Q: The target is a carboxymuconolactone decarboxylase-like domain-containing protein from Actinomycetes, with the sequence MTGTPPLAQQLTPARLDRDDGYRMLNLLQDNATQQATLPGLETIAPGFADWVVTALFGGTYQRPGLSLRDRQVANLAALTALGGVDPQLTGHVRTSLRAGLSREEIIEVFVHLAPYIGVPKALAGLRVAAAALAEAERP

The starting binder, a nanobody numbered sequentially along its chain, is QVQLQESGGGLVQAGGSLRLSCVASGRITDDINMVWFRQAPGKERKFVAAILNKSTYYAESVKGRFTISRDNAKNTVHLQMNSLKPEDTAVYYCHSSYPRSPDEYWGKGTQVTVSS

In silico complex, binder last:
């Protein structure tokens, strides 16, 4: 299709930059959230935290094709479906607030997931989200 | 090590404009990130606009109406707010950080009130 560019040419790949990763991380997560979701692992897994930050926040988050808020909706859905990652799910509920989702919008994500991932997993996700939202309301 | 001071807030009618400024002082290097957040009464503090390295980011609710800019010579970031709406009413906070440090620095905030 010479009149319409191929899809691949309409998409911008990530640059994969560590410092841009930490810039994005610090925008999206305060210190407490960072410590809860990506604790210091340098003594056990040297370089792993840097790789995660680079690949995620310095990588996929750097792509302009989805807004930061839409990426958070996708993250909430994926983490809920995965299960067994409550620290990460808690952290991404907090990140979603900071990225601009309302408490109501965050709850609606989990409600919407129920027909797709099953009521028990959706309920598990809602319990995590309720706790995280209650913590966010405290001064 | 970093002190932030916001200015430019006030009362404005819907459809109006305001320009906020945030000046950073103290131990500043040119890799500092400067970001605008806002907090409406009874709500969580939310991202508004950022310049991260050479890229700009905006919350969806302000995209197309607000413009962030930075004057590195004066360690100042500006937020030009056009087409203001009552839902933009909030305390606006300047935030800064350095890429490889989890330390956050916050200003004391400047009130923006948009009347209908």
């Amino acid at each position: 299709m010479t009149g319409t560019p191929p899809l691949a040419q309409q998409l911008t790949p990530a640059r994969l930059d560590r410092d841009d990763g930490y810039r994005m991380l610090n925008l999206l997560q305060d210190n407490a959230t960072q410590q809860a979701t990506l604790p210091g692992l340098e003594t056990i897994a040297p370089g792993f935290a840097d790789w995660v930050v680079t690949a995620l926040f310095g990588g996929t988050y750097q792509r302009p094709g989805l807004s930061l808020r839409d990426r958070q909706v996708a993250n909430l859905a994926a983490l809920t479906a995965l299960g067994g990652v409550d620290p990460q799910l808690t952290g991404h509920v907090r990140t979603s607030l900071r990225a601009g989702l309302s408490r109501e919008e965050i709850i609606e994500v989990f409600v919407h997931l129920a027909p797709y991932i099953g009521v028990p997993k959706a309920l598990a996700g809602l319990r995590v989200a309720a706790a995280a939202l209650a913590e966010a309301e405290r001064p | 090590q970093v002190q932030l001071q916001e200015s430019g807030g006030g009362l404005v009618q819907a459809g109006g404009s305001l320009r906020l400024s945030c000046v950073a002082s103290g131990r500043i290097t040119d890799d500092i990130n400067m970001v605008w957040f806002r907090q409406a009464p009874g709500k969580e503090r939310k991202f508004v606009a950022a310049i991260l390295n050479k890229s700009t980011y905006y919350a969806e609710s302000v995209k197309g109406r607000f413009t962030i800019s930075r004057d590195n010579a004066k360690n100042t970031v500006h937020l030009q707010m056009n087409s203001l709406k009552p839902e933009d009413t909030a305390v606006y906070y300047c935030h800064s950080s350095y890429p490889r440090s989890p330390d956050e620095y916050w200003g004391k905030g400047t009130q923006v009130t948009v009347s209908s």

A: Every structure and binding outcome here comes from computation, not from experiment.

Q: Does N33S in the binder disrupt its association with the target?

A: Yes, association is predicted to be severely disrupted. N33, in CDR1, hydrogen-bonds to the target's R23 and rests against it. With serine, no reliable complex emerges, perhaps because the shorter side chain cannot fill that role.

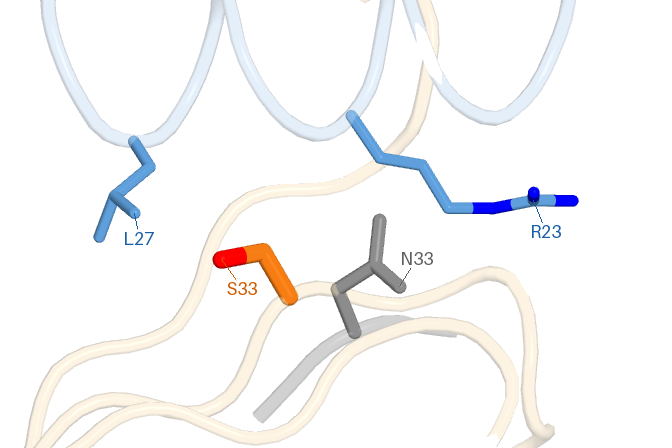
Close-up of N33S near target R23 and L27, with the old side chain gray, the new one orange and target residues blue. In every panel, a dashed line is a polar contact in that particular model; only those that persist from model to model count as bonds in the text.

Q: Does R100T do anything to binding at all?

A: Yes, it greatly weakens predicted binding. In CDR3, R100 forms a salt bridge with target D19 and lies against target Y22 and the like-charged R18. The variant has no dependable pose. Short, branched threonine may be unable to reach D19.

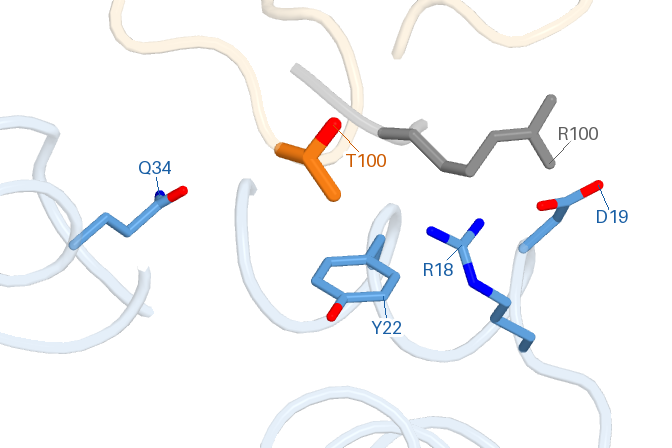
R100T with target R18, D19, Y22 and Q34.

Q: Is N33K worth synthesizing if my goal is tighter binding?

A: No, it is expected to bind far worse. The asparagine's hydrogen bond to target R23 gives way to an unresolved binding mode. A long, positive lysine beside that arginine plausibly brings both crowding and repulsion.

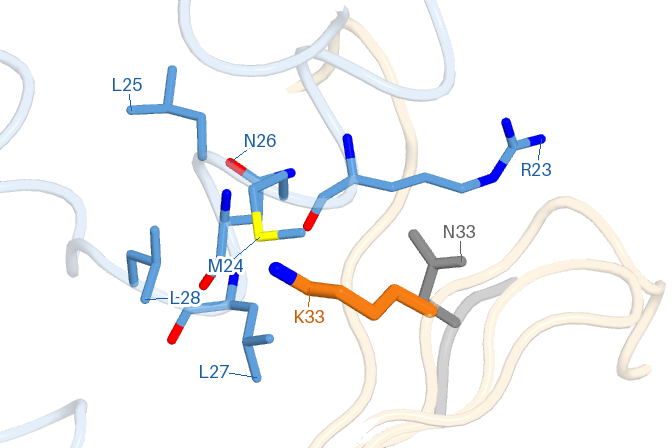
N33K overlaid on the earlier pose, with target residues R23 through L28.

Q: What happens to affinity when S101Y is introduced?

A: Predicted affinity holds steady. This CDR3 residue hydrogen-bonds to target N26 through its backbone, which tyrosine does just as serine did. Elsewhere, binder D31 gains a backbone bond to target R23, binder N33 switches to R23's backbone, and binder N53 loses its bond to target D20. The mutation is not kept.

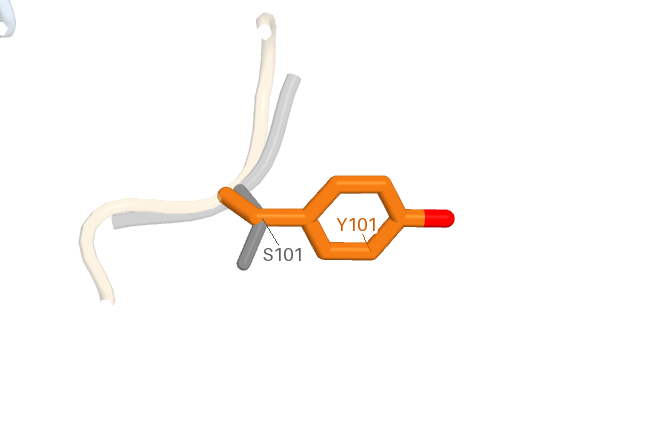
S101Y, with no target residue close enough to be drawn.

Q: Characterise the binding outcome of V35L+S97G.

A: Modelled binding is badly impaired. V35 in CDR1 sits against target L27, and S97 in CDR3 against target N26, but the variant finds no convincing placement. Leucine may crowd L27, or glycine may loosen the loop; this step cannot separate the two.

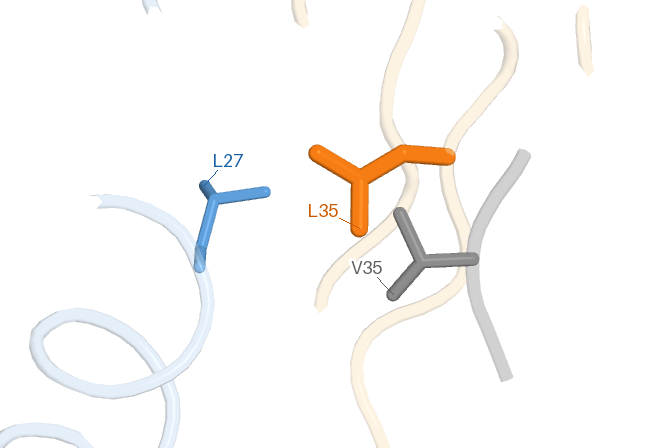
V35L with target L27.

Q: Does N33Y disrupt association?

A: Yes, the prediction is much worse, with no trustworthy pose. A bulky ring probably cannot fit where asparagine meets target R23. Serine and lysine also fare poorly, suggesting that this site is particular about size and shape.

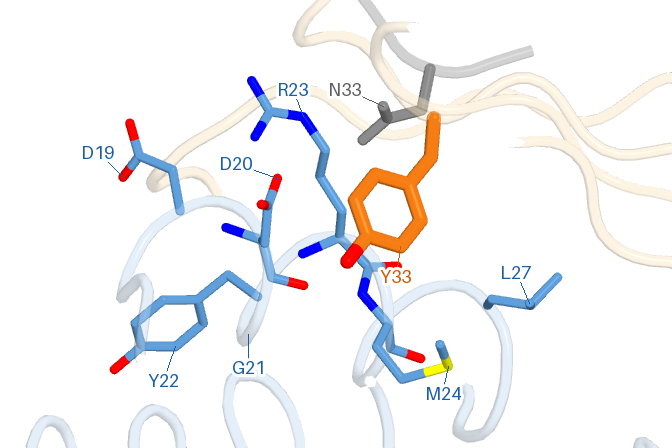
N33Y overlaid on the earlier pose, with target D19 through M24 and L27.

Q: Does L52E+N53Y do anything to binding?

A: Yes, it sharply weakens computed binding. In CDR2, L52 nestles against target R23, M24 and L27, while N53 hydrogen-bonds to target D20 and touches R23. The variant's pose is uncertain. Either a charge on that largely hydrophobic patch or a ring replacing the small amide could be responsible.

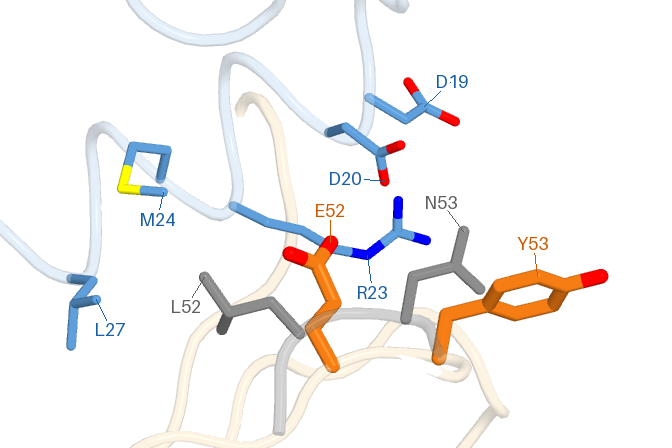
L52E+N53Y overlaid on the earlier pose, with target D19, D20, R23, M24 and L27.

Q: Is A50W worth making for tighter binding?

A: No, it is predicted to bind far worse. A50 in CDR2 lies against target L27, and with tryptophan the complex cannot be modelled reliably. A space that suits a methyl group likely has no room for a double ring.

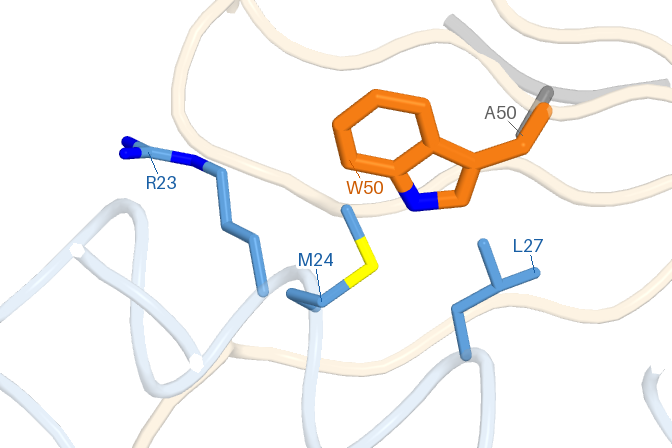
A50W overlaid on the earlier pose, with target R23, M24 and L27.

Q: What happens to affinity with S55K+D103K?

A: Predicted affinity rises, and this replaces the starting binder as the best design so far. Neither original residue has a steady target contact. K55 in CDR2 now reaches target Q62 with a hydrogen bond, while K103 in CDR3 still makes no lasting contact. The bonds around target R23 and D20 shift as they do with S101Y. The Q62 bond is a plausible contributor, but the pair also makes the binder more positive, and neither mutation is tested alone.

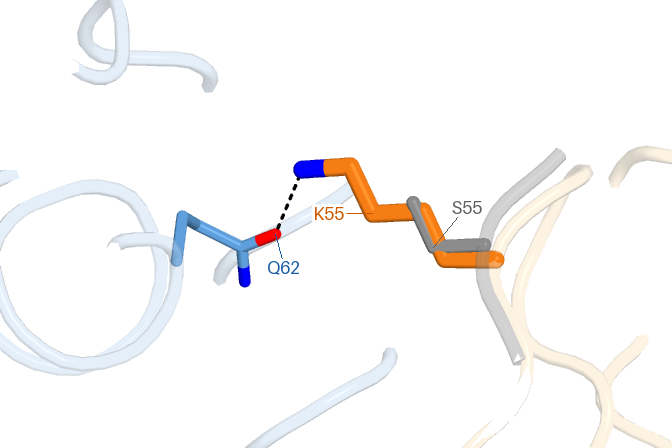
S55K with target Q62.

Q: Characterise the outcome of adding N33D to that design.

A: Modelled binding improves, so the mutation is carried forward. Binder N33 hydrogen-bonds to the backbone of target R23, whereas D33 forms a salt bridge with that arginine and still rests against it. Aspartate seems to succeed by keeping asparagine's shape while adding a complementary charge.

Binder N53 also regains target D20, and framework K46 bonds to the backbone of target L97 and L101. In exchange, binder D31, S101 and P102 lose contacts with target R23, N26 and N31, respectively.

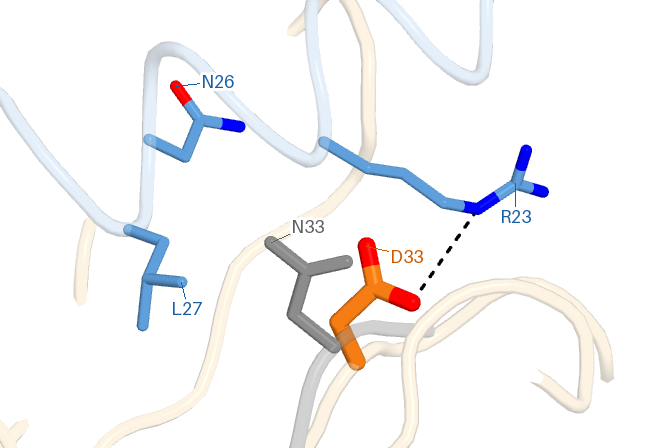
N33D with target R23, N26 and L27.

Q: Does Y98H, added next, disrupt association?

A: No, association is predicted to be promoted, making this the best design so far. Both tyrosine and histidine at this CDR3 position bond to target N26 through the backbone. Binder R100 moves off target R18 and Y22 to lie against D19, and binder Y57 loses its hydrogen bond to target Q62. These contacts do not clearly explain the gain.

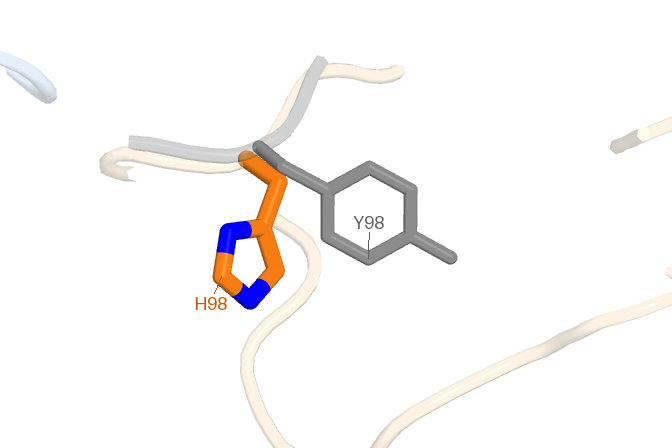
Y98H, with no target residue near enough to be shown.

Q: Does D33E+L52F do anything to binding?

A: Yes, predicted binding is far weaker than for the best design so far, and no credible pose remains. Glutamate keeps the charge that pairs D33 with target R23, but is longer. Phenylalanine is still hydrophobic, but bulkier than the leucine against target R23, M24 and L27. Either could overfill this region.

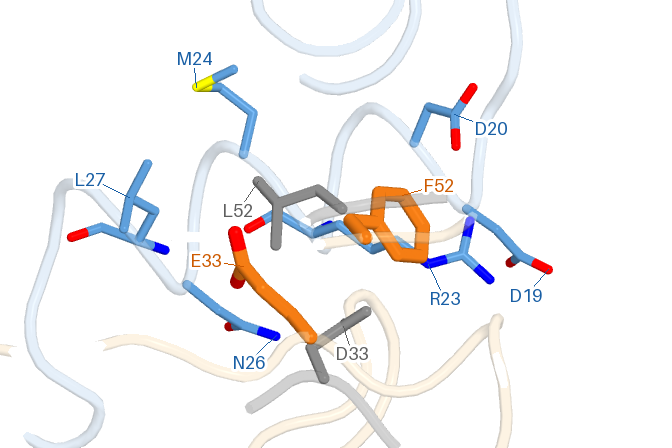
D33E+L52F overlaid on the earlier pose, with target D19, D20, R23, M24, N26 and L27.

Q: Is R100Q worth synthesizing for tighter binding?

A: Probably not; predicted binding looks unchanged, so arginine stays. Glutamine trades the salt bridge with target D19 for a hydrogen bond and removes the positive charge near target R18, effects that may cancel. It may reach D19 where threonine cannot, although threonine is tried in the starting binder.

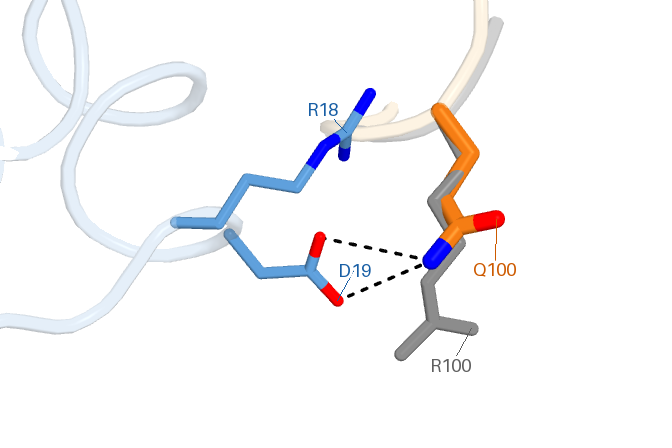
R100Q with target R18 and D19.

Q: What happens to affinity when Y57D is introduced?

A: Computed affinity falls steeply. Y57 in CDR2 lies against target M24 and L68, whereas aspartate makes no steady contact. Binder L52 also loses target M24 and L27, and binder K46 loses its bond to target L97. The ring appears to cover a hydrophobic patch and help seat the neighbouring leucine, which a small charged residue cannot do.

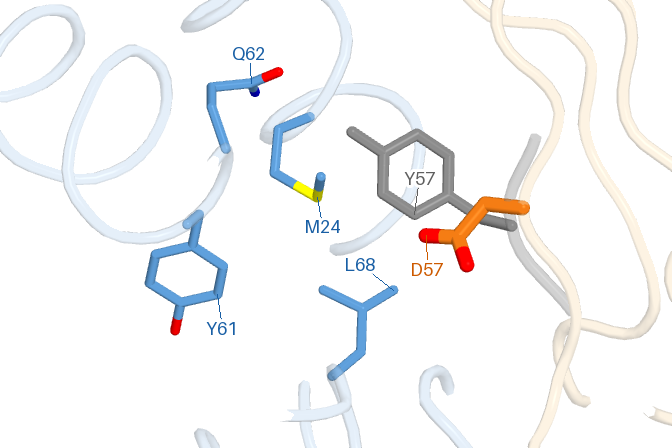
Y57D with target M24, Y61, Q62 and L68.

Q: Characterise the binding outcome of R100H.

A: Predicted binding is essentially unchanged, and the mutation is not adopted. Like glutamine, histidine replaces the salt bridge to target D19 with a hydrogen bond. Binder A50 regains contact with target L27, while binder P102 and E104 lose target N31. Reaching D19 seems to matter more than carrying a charge.

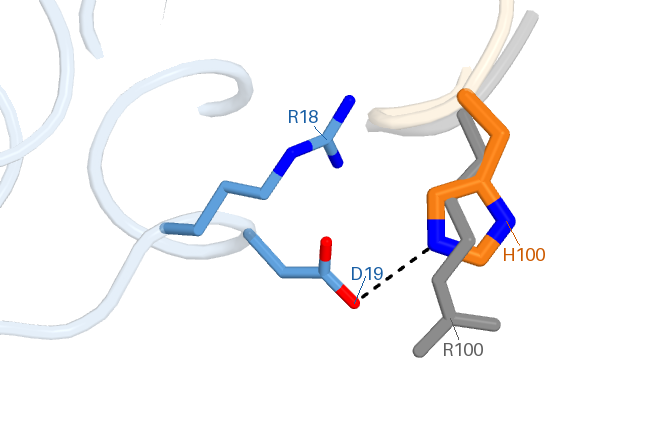
R100H with target R18 and D19.

Q: Which design is best overall?

A: The one carrying N33D+S55K+Y98H+D103K, which has a confidently modelled interface and is predicted to bind far better than the start. Its sequence is QVQLQESGGGLVQAGGSLRLSCVASGRITDDIDMVWFRQAPGKERKFVAAILNKKTYYAESVKGRFTISRDNAKNTVHLQMNSLKPEDTAVYYCHSSHPRSPKEYWGKGTQVTVSS

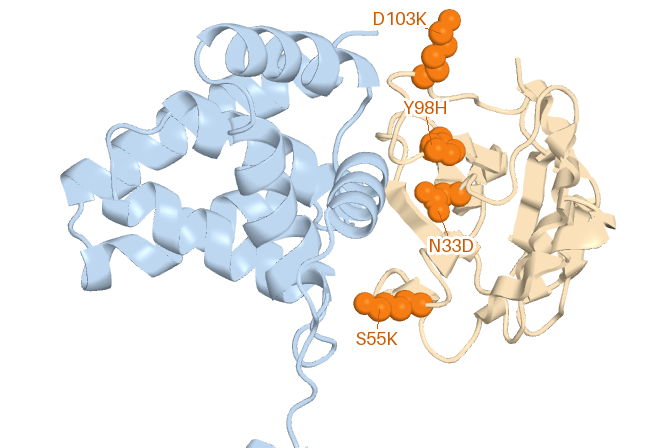
The whole final complex, with the target pale blue, the binder pale orange and side chains that differ from the start as orange spheres.

Q: What does this target want from a binder?

A: The predictions favor a close fit around the target helix bearing R23, M24 and L27. On the binder, that means a compact aspartate at 33 facing R23, a small residue at 50, and a hydrophobic ring at 57 covering target M24 and L68. Binder V35, L52, N53 and S97 look best retained, though they change only in pairs.

Binder position 100 suits a polar side chain that reaches target D19, whether arginine, glutamine or histidine. Positions 98 and 101 bond through their backbones and tolerate some change, with histidine preferred to tyrosine at 98. Lysines at 55 and 103 are favored together, with only K55 contacting the target. Framework F37, E44, K46 and F47 form another patch against target L97, R98, L101 and R103, but their preferences are untested.

The predictions argue against serine, lysine or tyrosine at binder position 33, threonine at 100, aspartate at 57, and added bulk around target R23 and L27.